Interviewer: The site on this DUF3168 domain-containing protein from Alistipes indistinctus spans helix and strand, with greasy side chains lying beside charged ones. How can a nanobody cover the former while giving the latter polar partners?

The target sequence is: MLRETLTATIEKAAITEGYAFHTGFAYRINNGIAKFPAAWLLPVRIIAVEGRRDGYLTYQMTLYLMHLDKKPRPESRERQWAELEIAALRILDNIYAGRQIFDIAKIGCTPAENSLTNYGETALKIECEVRMRFCPADSPLED

The starting nanobody is: EVQLVESGGGVVQPGGSLRLSCVASRITYIIFFMAWYRQTPGNQRDWLATISYIGRTYYADSVKGRFTVSRDNAKNTVYLQMNSLRPEDTALYYCRDNSRDYWGQGTLVTVSS

The two are predicted to dock like this:
Amino acid sequence: MLRETLTATIEKAAITEGYAFHTGFAYRINNGIAKFPAAWLLPVRIIAVEGRRDGYLTYQMTLYLMHLDKKPRPESRERQWAELEIAALRILDNIYAGRQIFDIAKIGCTPAENSLTNYGETALKIECEVRMRFCPADSPLED
Amino acid sequence: EVQLVESGGGVVQPGGSLRLSCVASRITYIIFFMAWYRQTPGNQRDWLATISYIGRTYYADSVKGRFTVSRDNAKNTVYLQMNSLRPEDTALYYCRDNSRDYWGQGTLVTVSS
């Protein structure tokens, strides 16, 4: 349930900012993108389990944001990374507002050094840790 | 290494107000999320409020309507305005850079007659 809540929160956050949302392992990216601008979520994974009275799960999130420039020029890639960084900040803010989200930490936003596809995209990698609260008092998820 | 310094703590009467500040120095990056927590002896740190770099704010239910978080990105400073203070608000108050998981040293707030 928390995994599905997190994935749905990330999907909604990306769609709100105009990104077509996708998920799957990295090897599927080249053939799996429906349209640009695109967001691609790698499978999230649990990296910590905590709690004595209230439980917390910490997920590692990796999300790629991608633009495709129809007429690439040297200075257009810097502009695209700047636009992707703004979108990343807004997407992270939208995720933080999500239900069951307690915290987002260790945020990195880095230009992708290697092509993810054969399309010639400009990509930004978002990496962070998302701490999810699960508490019986707040548990409509148990239903 | 970023350094976070809280200030503005002190002793106030119930119903009073206090404004805390958190100044970030030695910054080489944008601090996207800044948060306020508090802690009483023998207890975990309680989350109170968060503000994003773009100014969106989030509050714990226990302080919603009484506390207001704000930030001045040009000064790398985050504020916590605390109104209608109660004795149970007595605690050590911390600011935190959620993006890098850095904490300040804390500032003490005591609410008593």

Designer: Every effect on binding described here, like every structure, is predicted by computation rather than measured. Numbering is sequential along each chain, with no antibody scheme. At the start, the binder's CDR1 lies against mostly hydrophobic residues, CDR2 meets the helix around target D93 and Y96, and CDR3 runs along target D103 to I107.

Interviewer: What does T50L do in the binder's CDR2?

Designer: Computed binding goes down. T50 both rests against target Y96 and hydrogen-bonds to it. Leucine is bulkier and has no hydroxyl, either of which could matter, but the variant has no reliable pose to inspect.

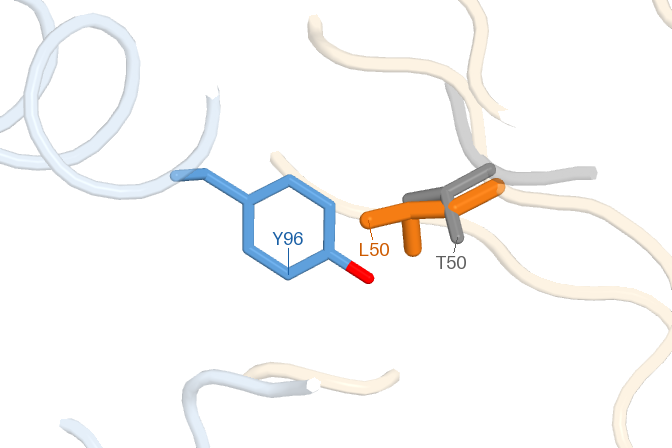
T50L beside target Y96, with the old side chain gray, the new one orange and target residues blue. The close-ups each come from a single predicted structure, whose polar contacts are dashed; the text goes by what most predictions agree on, which may be fewer bonds.

Interviewer: And R56V+S99I, in CDR2 and CDR3?

Designer: That pair lowers computed binding. R56 lies against target D93 and hydrogen-bonds to N94, while S99 pairs its backbone with target K106 and I107. Valine cannot make arginine's side-chain bond, but the new pose is uncertain and neither substitution can be blamed alone.

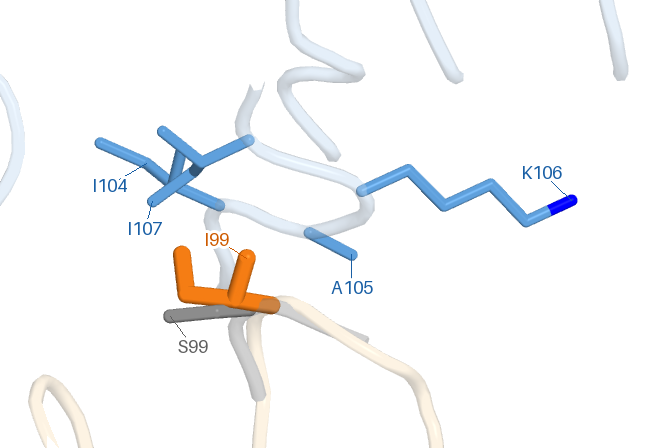
S99I, with the variant laid onto the earlier design's pose, near target I104, A105, K106 and I107.

Interviewer: What about N98K+S99V, both in CDR3?

Designer: Computed binding falls, so the starting design stays. N98 hydrogen-bonds to target D103, next to the backbone pairing of S99. Lysine might seem a natural partner for aspartate, but the variant cannot be placed well enough to show a salt bridge.

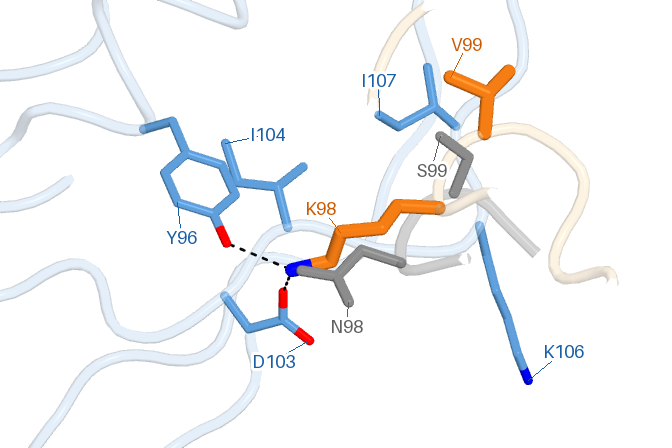
N98K+S99V with target Y96, D103, I104, K106 and I107.

Interviewer: How does I54L in CDR2 fare?

Designer: Computed binding goes up, making this the best design so far. I54 sits against the charged target D93, whereas L54 contacts L89 and R90. Moving the branch along the side chain plausibly gives it more suitable hydrocarbon neighbours. Binder S99 stops packing against target I107, but I54L carries forward.

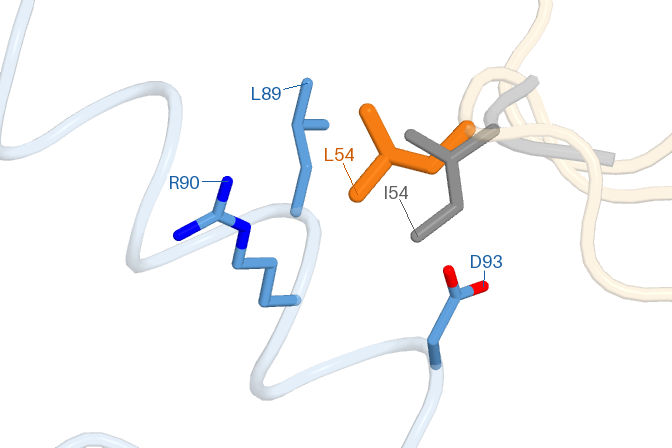
I54L with target L89, R90 and D93.

Interviewer: On that background, what follows from F32L in CDR1?

Designer: A drop in computed binding. In the best design so far, F32 touches target L89, L92 and I107. Leucine is still hydrophobic, yet no dependable pose emerges, so the contacts leave the loss unexplained.

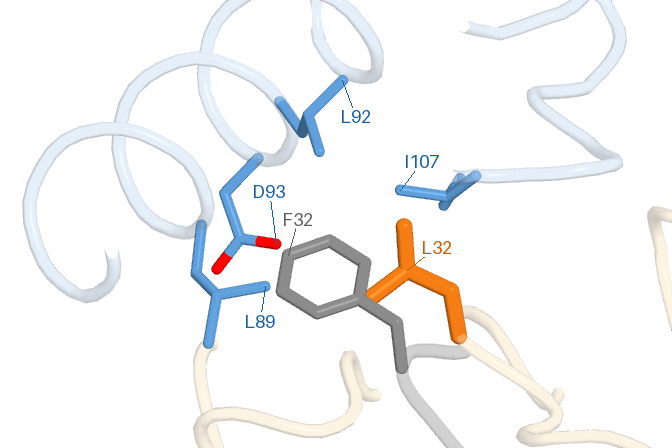
F32L with target L89, L92, D93 and I107.

Interviewer: What happens with R56K+S99R?

Designer: Computed binding goes down sharply. The step alters both the arginine that meets target D93 and N94 and the serine whose backbone bonds to K106. A long, positive side chain near that lysine could be unwelcome, though with two changes and an uncertain pose this is conjecture.

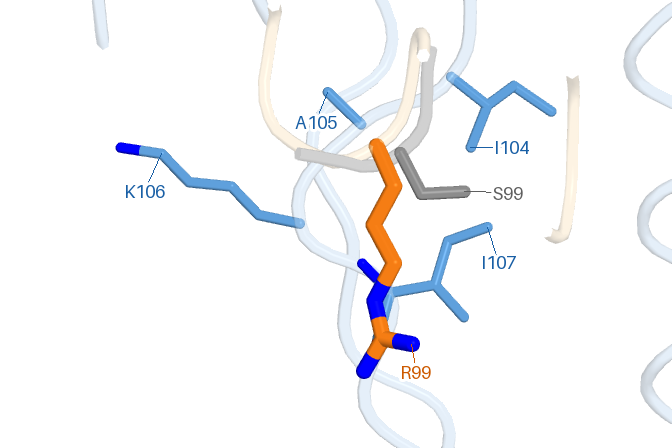
S99R with target I104, A105, K106 and I107.

Interviewer: And R56K+N98F?

Designer: Here computed binding declines. K56 still lies against target D93 but loses the hydrogen bond to N94. N98 only grazes the target in the best design so far, while F98 settles against Y96 and D103. The lost bond or a nonpolar ring beside a carboxylate may outweigh the added packing.

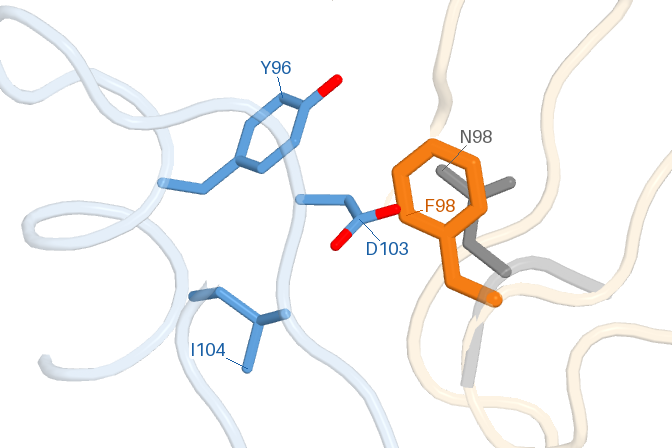
N98F with target Y96, D103 and I104.

Interviewer: What does F32I give?

Designer: Computed binding rises, and F32I joins I54L in the best design so far. I32 keeps the contacts with target L89 and I107 and gives up L92, which the neighbouring binder F33 takes back. The two side chains may share the patch more comfortably. Since leucine does worse here, shape seems to matter more than simply being smaller.

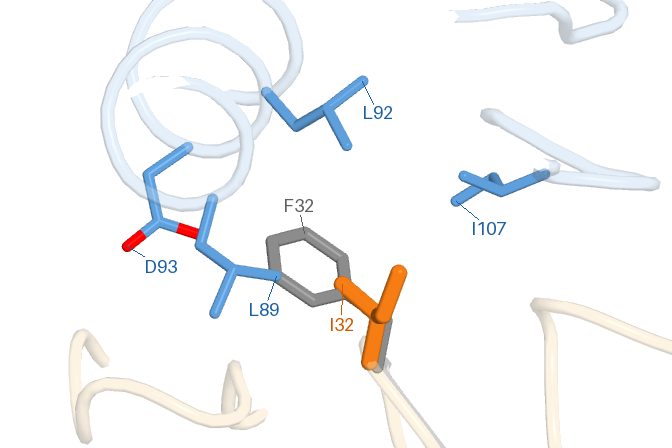
F32I with target L89, L92, D93 and I107.

Interviewer: How about S52R+L54M in CDR2?

Designer: Computed binding falls a long way. S52 hydrogen-bonds to target D93, and L54 rests on L89 and R90. Arginine could pair with aspartate in principle, but may not fit where serine does. There is no trustworthy pose, and methionine could contribute too.

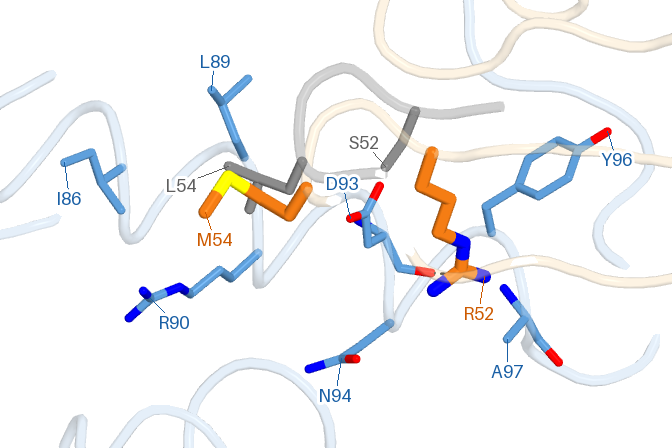
S52R+L54M with target residues including L89, R90, D93 and N94.

Interviewer: And Y53L, between those positions?

Designer: It takes computed binding down. Tyrosine and leucine both contact target L89, so the contacts do not explain the difference.

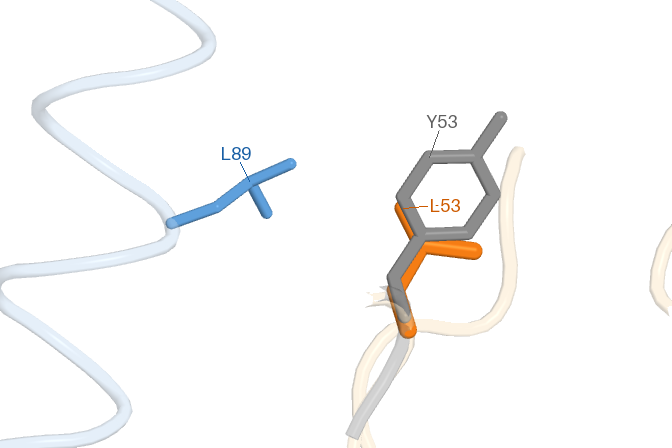
Y53L beside target L89.

Interviewer: What comes of Y58V+S99N?

Designer: A large fall in computed binding. Y58 in CDR2 covers target Y96 and A97 and hydrogen-bonds to the D93 backbone. Valine keeps only Y96, although binder R56 picks up A97. Meanwhile N99 loses the backbone bonds to target K106 and I107. Both loops give something up, and their shares cannot be separated.

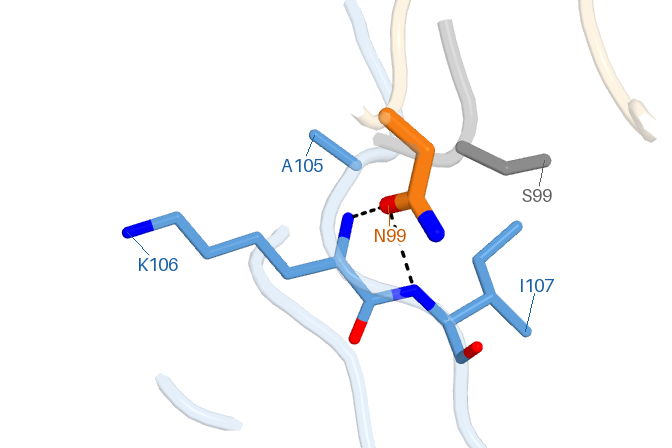
S99N with target A105, K106 and I107.

Interviewer: Where does S52T+L54W lead?

Designer: Computed binding drops steeply. Threonine keeps a hydroxyl but adds a methyl where S52 bonds to target D93, and tryptophan is much larger than the leucine against L89 and R90. Crowding is a reasonable inference, though no firm pose confirms it.

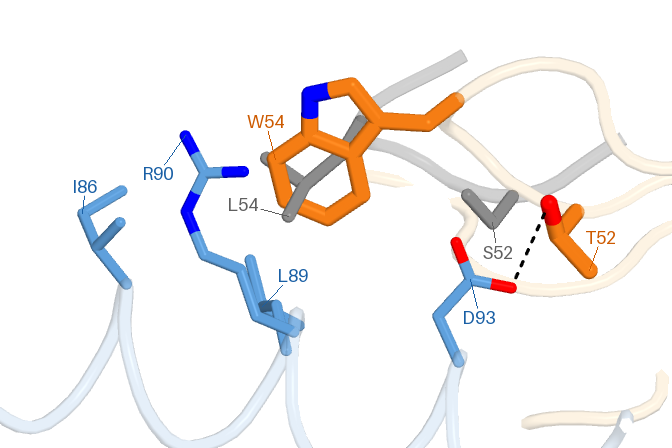
S52T+L54W with target I86, L89, R90 and D93.

Interviewer: What does S99R do by itself?

Designer: Computed binding goes down. The backbone bonds to target K106 and I107 disappear, and R99 only brushes that stretch. Although those bonds use no side-chain atoms, the side chain apparently influences whether the backbones can line up.

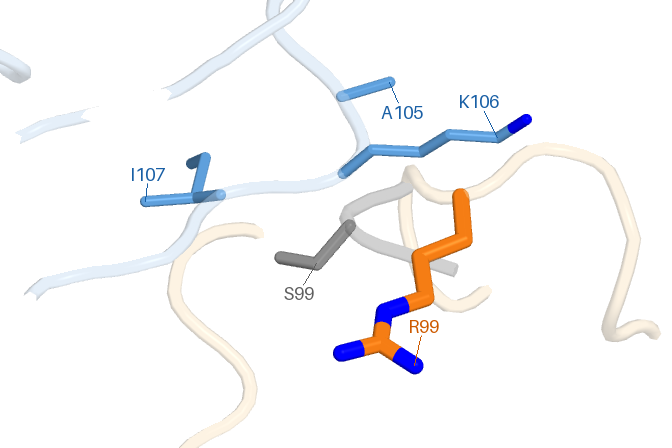
S99R, with the old binder laid onto the new pose, near target A105, K106 and I107.

Interviewer: And I32F+L54D?

Designer: That sends computed binding far down, with no reliable pose. It undoes F32I at target L89 and I107, and puts a charge where L54 meets L89 and R90. Only D54 distinguishes this variant from the earlier I54L design, which suggests that aspartate suits the spot poorly despite the nearby arginine.

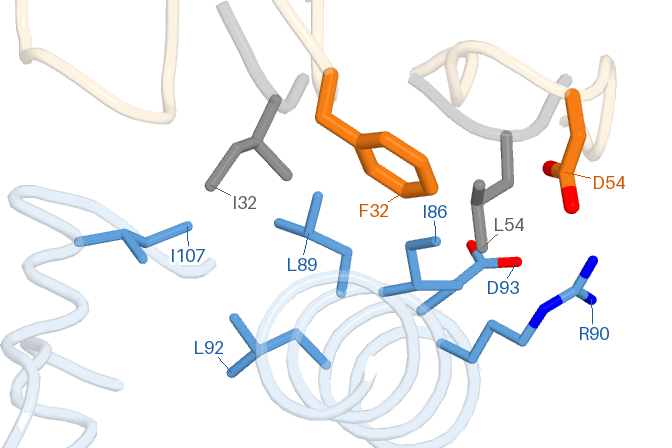
I32F+L54D with target I86, L89, R90, L92, D93 and I107.

Interviewer: How does Y58Q fare?

Designer: Computed binding decreases. Glutamine touches target Y96 and bonds to its backbone, but loses tyrosine's contact with A97 and its bond to the D93 backbone. Binder R56 gains a salt bridge to D93 and contact with A97. These additions seem not to make up for the ring.

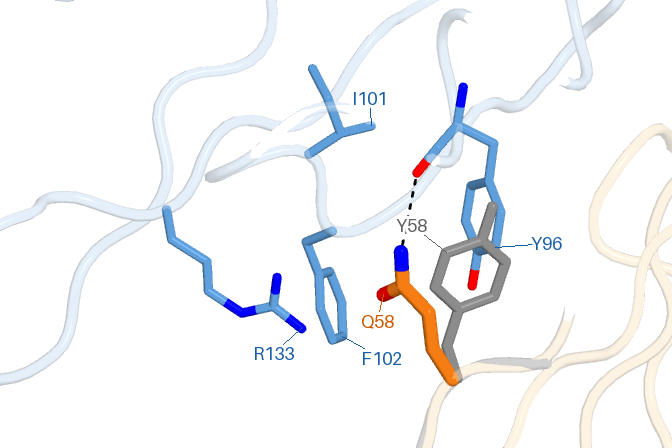
Y58Q, with the old binder laid onto the new pose, near target Y96, I101, F102 and R133.

Interviewer: What about Y58F+R100G?

Designer: Computed binding goes up by a large margin, and both substitutions enter the best design so far. F58 keeps the ring against target Y96 and A97 without the bond to the D93 backbone. In CDR3, R100 only skims target I107, and G100 makes no lasting contact. Removing a hydroxyl, removing a charge or freeing the loop could each help, but this step cannot tell them apart.

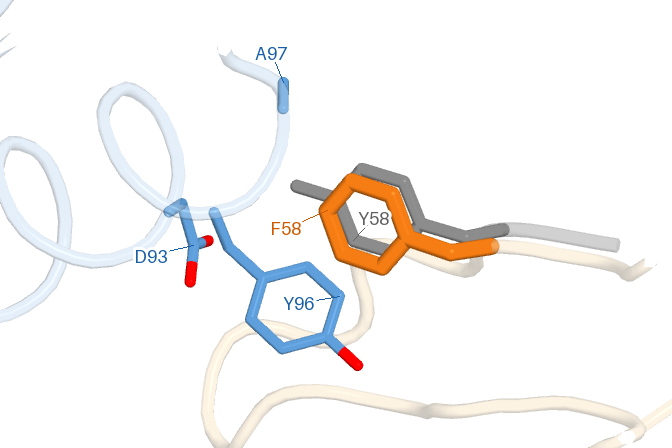
Y58F with target D93, Y96 and A97.

Interviewer: And F33S in CDR1?

Designer: Computed binding goes down heavily, so F33 stays. Its ring spans target L92 and Y96 on the helix and I104 and I107 alongside. Serine probably leaves that hydrophobic surface uncovered, though the variant's placement is uncertain.

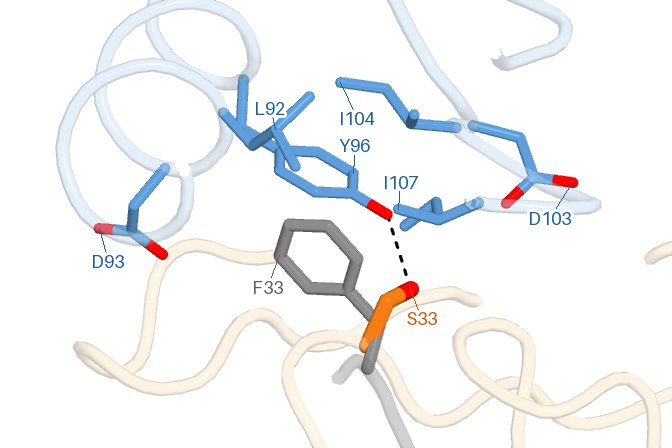
F33S with target L92, D93, Y96, D103, I104 and I107.

Interviewer: Which design comes out best overall?

Designer: The one carrying F32I+I54L+Y58F+R100G. Its computed binding is far above that of the start, and its interface is predicted with confidence.

Its sequence is: EVQLVESGGGVVQPGGSLRLSCVASRITYIIIFMAWYRQTPGNQRDWLATISYLGRTFYADSVKGRFTVSRDNAKNTVYLQMNSLRPEDTALYYCRDNSGDYWGQGTLVTVSS

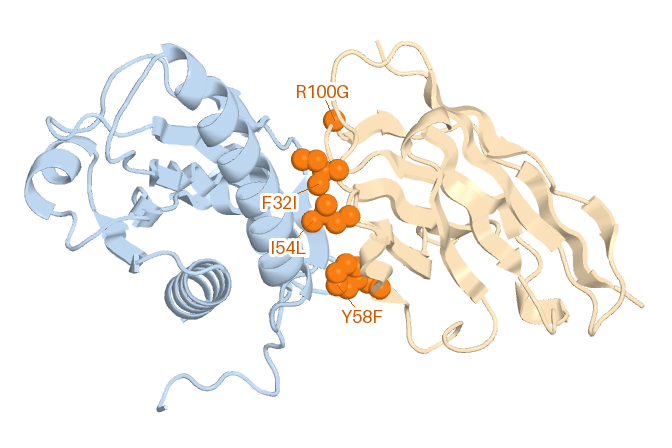
The whole final complex, with the target pale blue, the binder pale orange and the side chains that differ from the start as orange spheres.

Interviewer: So what does this target want from a binder?

Designer: The predictions favor closely fitted hydrophobic side chains. Binder I32 and F33 cover the patch around target L89, L92, I104 and I107. Binder Y53 and L54 gather at target L89, and an aromatic ring at binder position 58 covers target Y96 and A97, doing best as phenylalanine together with G100.

Around these, the predictions favor keeping the polar partners: binder T50 for target Y96, S52 for D93, R56 for N94, and R96 and N98 for D103, although binder R96 also sits near the like charge of target R131. A small serine at binder position 99 goes with backbone pairing to target K106 and I107.

They argue against larger residues at 99, leucine at 32, 50 or 53, aspartate at 54, and losing the ring at 33 or 58. Replacing S52, R56 or N98 also looks unfavorable, but that evidence comes only from paired substitutions.